Client: How does a binder grip an exposed strand edge, where backbone groups invite hydrogen bonds and positive side chains alternate with greasy ones? My target is an Fe-S oxidoreductase from Vulcanisaeta.

Its sequence is: MAKIRIRLGTVFDDPEFFEVKMNCTKCGKCCLNTQMELLPEDIERITKLGYRLTDFAVFDGEMWRLRNVDGHCVFLNPQTMQCTIYENRPIGCRLYPLVYDDVEGPYIDKECPAWNTVGRNEINRLGKYLPLFIGRARQTNQWVRLRYGVRT

My starting minibinder, 93 residues long, is: SPNLMGMTEEEFQEFVRQFERRYNVEIEEENGSLYVTLPLDPDEMRIHSPEELEEFLELLRKISERAGMPMTPEADREIRRVYRNVQELRRRQ

Structure prediction before any mutation:
């Protein structure tokens, strides 16, 4: 019996929802040697700014991740230590310092100088989405192959 | 038009099961995304008129909103395309 599966919507279409409330110092440290996973929704948002996929993303065999140039995220201005696409940041960058480990689960990255300004209510609000975020990030390669043809 | 936002989670899940049975569709959540699976066979598709399509889409939109994964215009257009393709097959029978 022939059927078609249609994606109706996703929580990840609203990047502002995932912005963690914290006293960010905008130090730029999180953009050094980034390992940030990209969602299909991140790629769509960033390509609408005029970037090509390969300008800002690399595939590591499992995930599509932000590209580094000279030890920092391609979007970090190394003179100001500020993100050049701040208002259009990937969802993972908005969740940071809330991160997810495949073995230990959700945790807070204490490399962020403002890690302790993330309140318990924000941890509770966003923590349940971290495994969903990672699951969606694992789907990005299939989405890329369908959108741009077979690459990996 | 039902108020899905006011339902308990138990009531909402029962409503979704009834919706799935009524239209012979499957609603699934996966990794923060919501999906509907539609039959392509005219004998399995339970939407037979434009009026029924509009009712189906209205309920589906409300389900997606209650689930926190609101239906996109792209999904709306794709479902309408599927319906038109099935109606074309029905005309050839």

Consultant: All structures and outcomes here are computed, and none is confirmed by experiment. The binder's second strand pairs with the target's K3 to T10 strand. Glutamates on its first strand meet target K3 and R5, while its helices cover target I4, I6 and L8. Each design is compared with the parent, the best one so far.

Client: How would you tag E78Q: better, worse or tie?

Consultant: A predicted tie, so the parent stays. Glutamate and glutamine both rest against target I6 from the binder's third helix, suggesting that this contact needs no charge.

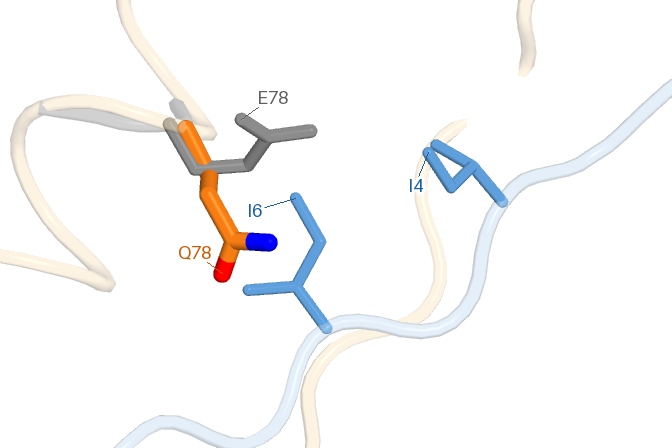
E78Q beside target I4 and I6, with the old side chain gray, the new one orange and target residues blue. Dashes in these pictures mark polar contacts in a single prediction; only those that persist from model to model count as bonds in the text.

Client: Evaluate L38G: better binder, worse or equivalent?

Consultant: Better, by prediction, and it becomes the parent. This second-strand position keeps its backbone hydrogen bond to target I4. Glycine usually destabilizes strands, and the contacts don't explain the gain.

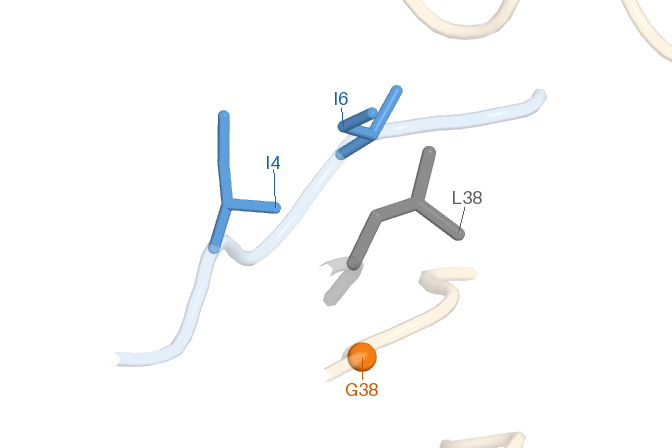
L38G beside target I4 and I6.

Client: Would L34F help or hurt the interaction?

Consultant: It is predicted to hurt badly. Either second-strand residue bonds to the backbone of target L8 and G9 and touches L8. However, binder N31 loses target G135 and binder M69 loses target G9, so the larger ring may displace nearby loops.

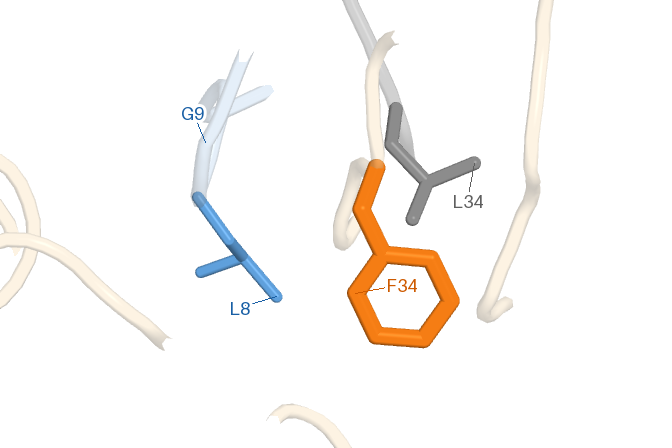
L34F with target L8 and G9.

Client: In what direction, if any, would L40I move binding?

Consultant: Predicted binding stays put, as does the parent. This loop residue keeps its backbone bond to target A2 and its packing against A2 and I4. Losing target K3 appears to cost little.

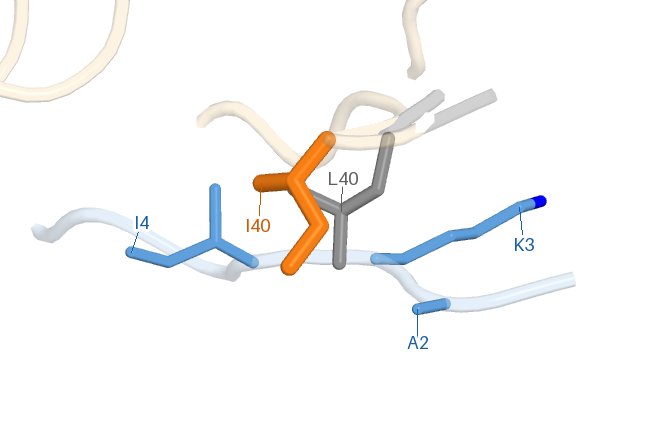
L40I with target A2, K3 and I4.

Client: After V36I+E78A, how well does it bind?

Consultant: Less well than before, in the model. On the second strand, isoleucine preserves valine's contacts with target I6 and L8. Alanine hardly reaches target I6, which binder I79 also loses. Uncovering I6 may be the cost, though neither replacement is tested alone.

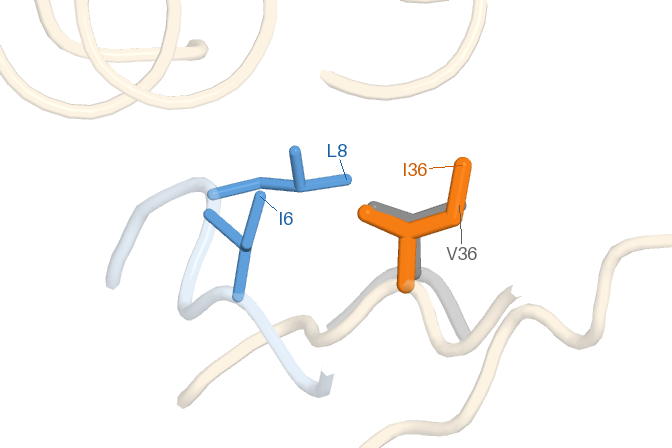
V36I beside target I6 and L8.

Client: Tell me if G32F compromises binding, preserves it or strengthens it.

Consultant: Predicted binding is severely compromised. The loop keeps its backbone bonds to target T10 and V11, and the ring adds contacts with target F12 and L132. But binder S33 loses its hydrogen bond to T10, and binder N31 leaves target G135. Glycine probably permits a turn that larger residues distort.

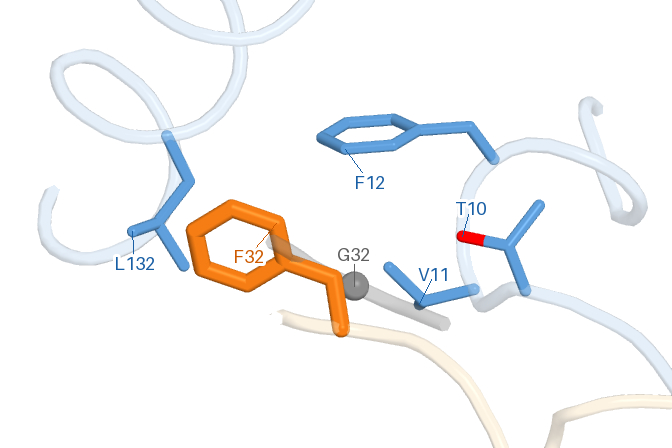
G32F among target T10, V11, F12 and L132.

Client: Which tag fits M69Q+P70L: better, worse or tie?

Consultant: Far worse, as modelled. Methionine in this loop lies against target G9, T10 and V11; glutamine touches T10 and bonds to V11's backbone. Leucine reaches target V11 and F17, where proline only grazes L8 and G9. Binder G32 loses both backbone bonds, which may outweigh the additions.

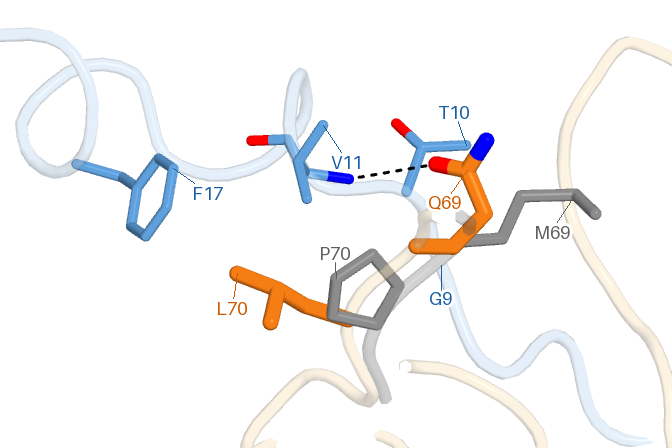
M69Q+P70L with target G9, T10, V11 and F17, the old binder overlaid on the new pose.

Client: Is G68N a better binder, a worse one or equivalent?

Consultant: Equivalent in prediction, so it isn't kept. Glycine skims target T10 and V11, and asparagine skims V11, F17 and Y129. This loop position seems peripheral.

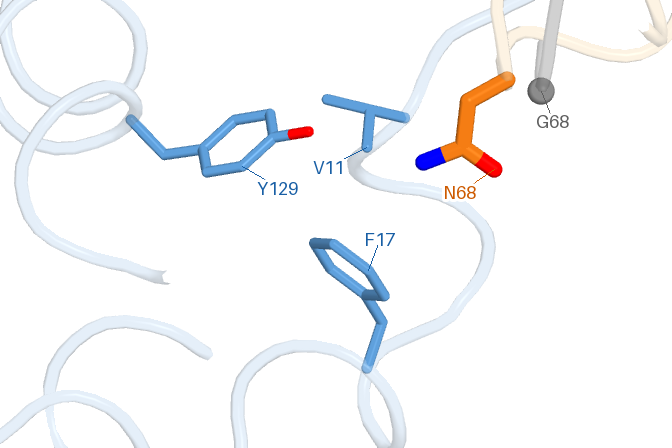
G68N near target V11, F17 and Y129.

Client: Does E28R help or hurt?

Consultant: It hurts modelled binding greatly. The first-strand glutamate forms a salt bridge with target R5, whereas arginine finds no lasting partner and is presumably repelled by the like charge.

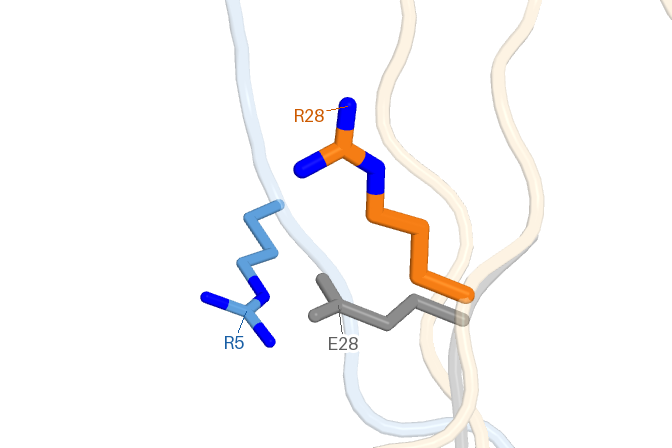
E28R with target R5.

Client: Which way, if any, does Y35F move binding?

Consultant: Downward, the prediction says. Tyrosine on the second strand lies against target R5, I6 and R7; phenylalanine keeps only the arginines. The hydroxyl may suit these polar neighbors, though no specific hydrogen bond explains it.

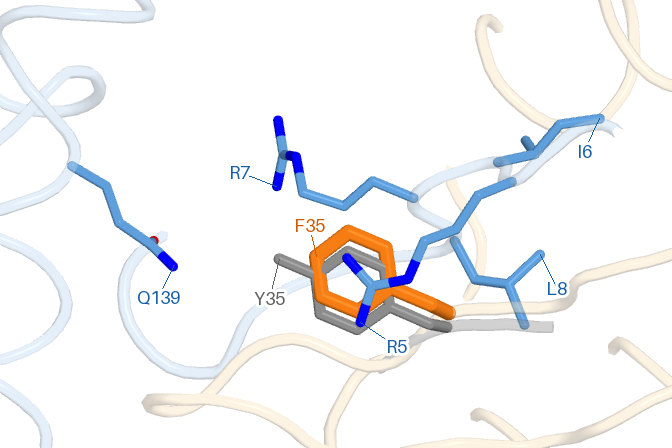
Y35F with target R5 through L8 and Q139.

Client: How well does it bind after E28D+E44P?

Consultant: The expectation is much less well. Aspartate loses the salt bridge to target R5, and proline drops a loop contact with target M1. Binder L40 also slips off target K3 and I4. Aspartate may be too short, but proline could share the blame.

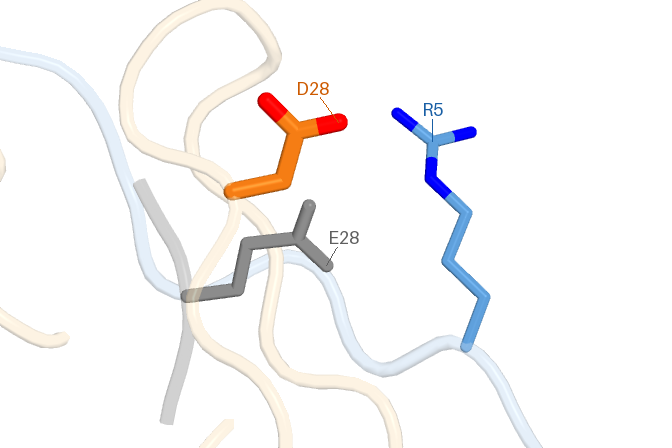
E28D with target R5.

Client: Tell me whether Y35Q+A75W leaves binding stronger, intact or compromised.

Consultant: Heavily compromised, by prediction. The parent's tyrosine lies along target R5 to R7, and its third-helix alanine meets target L8. The variant has no reliable placement, so its contacts are unknown. Tryptophan crowding L8 is one possibility.

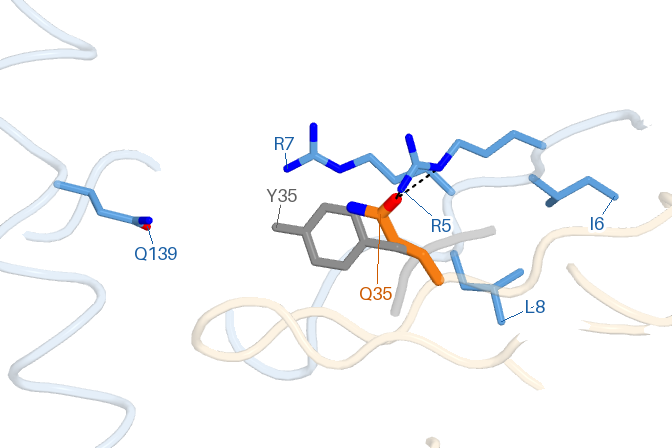
Y35Q with target R5 through L8 and Q139.

Client: Tag G32W+I79F for me: better, worse or tie?

Consultant: Far worse, as computed. Tryptophan touches target Q139 and W143 but gives up glycine's backbone bonds to T10 and V11. Phenylalanine in the third helix adds target L8 to the existing I6 contact, while binder L40 loses target A2. The pairing seems to loosen at both ends.

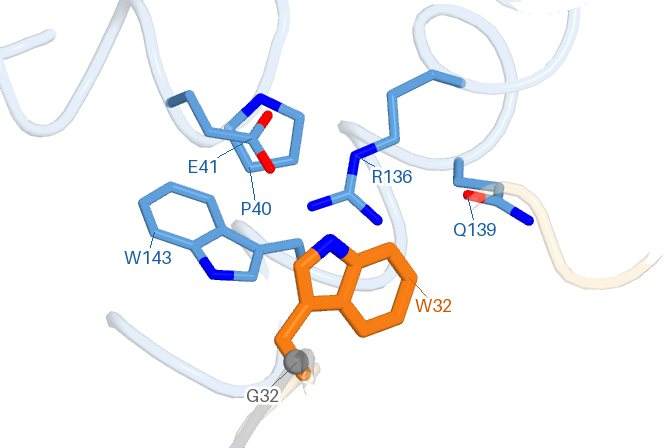
G32W with target R136, Q139 and W143, the old binder overlaid on the new pose.

Client: How do you evaluate L34V+Y35T: better, worse or equivalent?

Consultant: A much worse binder, in the model. Both smaller residues retain their contacts along target R5 to G9, though binder N31 loses target G135. That hardly explains so large a drop.

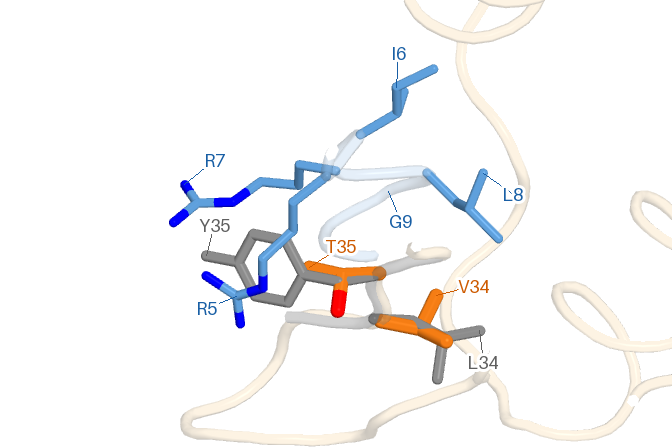
L34V+Y35T along target R5 through G9, the old binder overlaid on the new pose.

Client: Would N31F+E44A help or hurt?

Consultant: It is predicted to help, and becomes the parent. Asparagine in the loop touches target G135; phenylalanine covers both G135 and R136. Alanine gives up target M1, and binder E30 gains a hydrogen bond to target Q139. A ring may suit the flat patch that glycine leaves on a helix, but neither replacement can take sole credit.

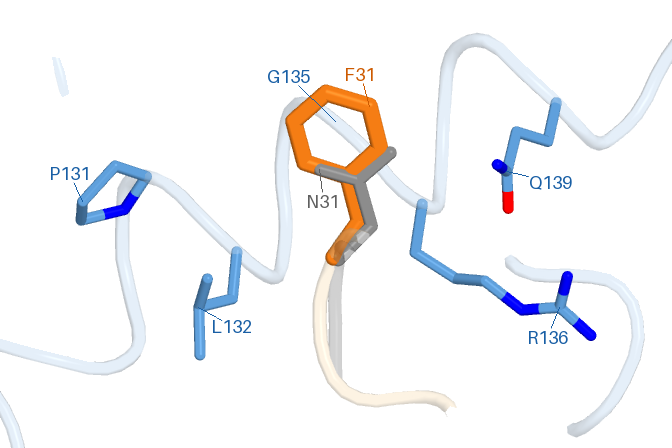
N31F beside target P131, L132, G135, R136 and Q139.

Client: In what direction, if any, does G32T+Y35F shift binding?

Consultant: Sharply downward, in prediction. The parent's glycine bonds to target T10 and V11 and its tyrosine meets R5 and R7, but the variant cannot be placed with confidence. Y35F is already unfavorable alone, and branched threonine may also strain the turn.

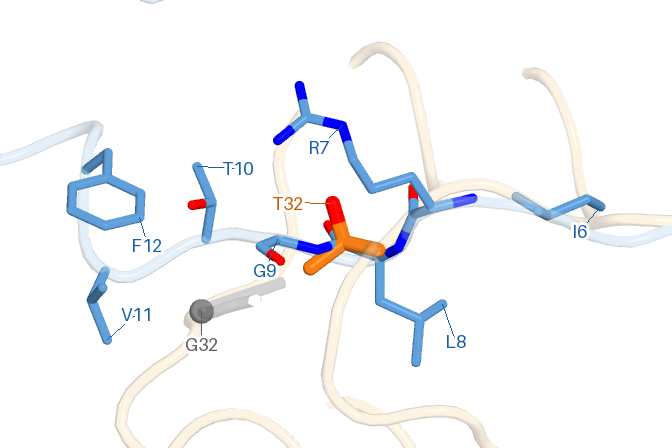
G32T with target I6 through F12, the variant overlaid on the earlier design's pose.

Client: Which design is best overall?

Consultant: The one carrying L38G+N31F+E44A, predicted to bind far better than the start, with a confidently modelled interface.

Its sequence is: SPNLMGMTEEEFQEFVRQFERRYNVEIEEEFGSLYVTGPLDPDAMRIHSPEELEEFLELLRKISERAGMPMTPEADREIRRVYRNVQELRRRQ

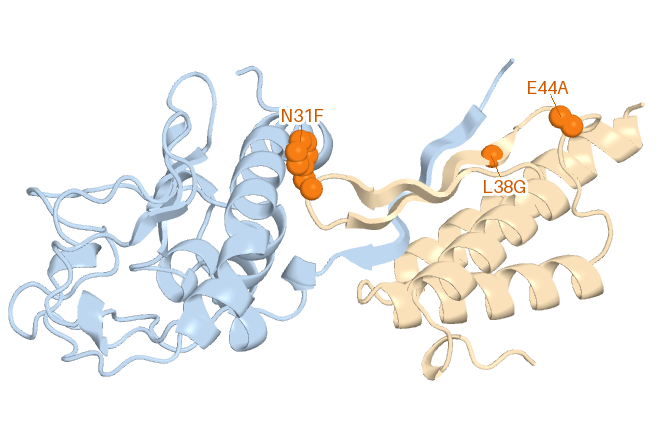
The final complex, with the target pale blue, the binder pale orange and side chains that differ from the start as orange spheres.

Client: So what does this target want from a binder?

Consultant: The predictions favor backbone pairing along target A2 to V11, supplied by binder G32, L34, V36, G38, L40 and T72. Target R5 takes glutamates at binder 28 and 30, with tyrosine at 35 lying across R5 and R7. Nonpolar binder L34, V36, L60, M71, A75, I79 and V82 cover target I4, I6 and L8, and binder M69 covers G9 to V11.

They also favor glycine at 38 and, at least together, phenylalanine at 31 and alanine at 44. They disfavor bulk at 32, a ring at 34, losing the hydroxyl at 35 and a positive charge at 28. Above all, they argue against trading the turn's hydrogen bonds for extra packing.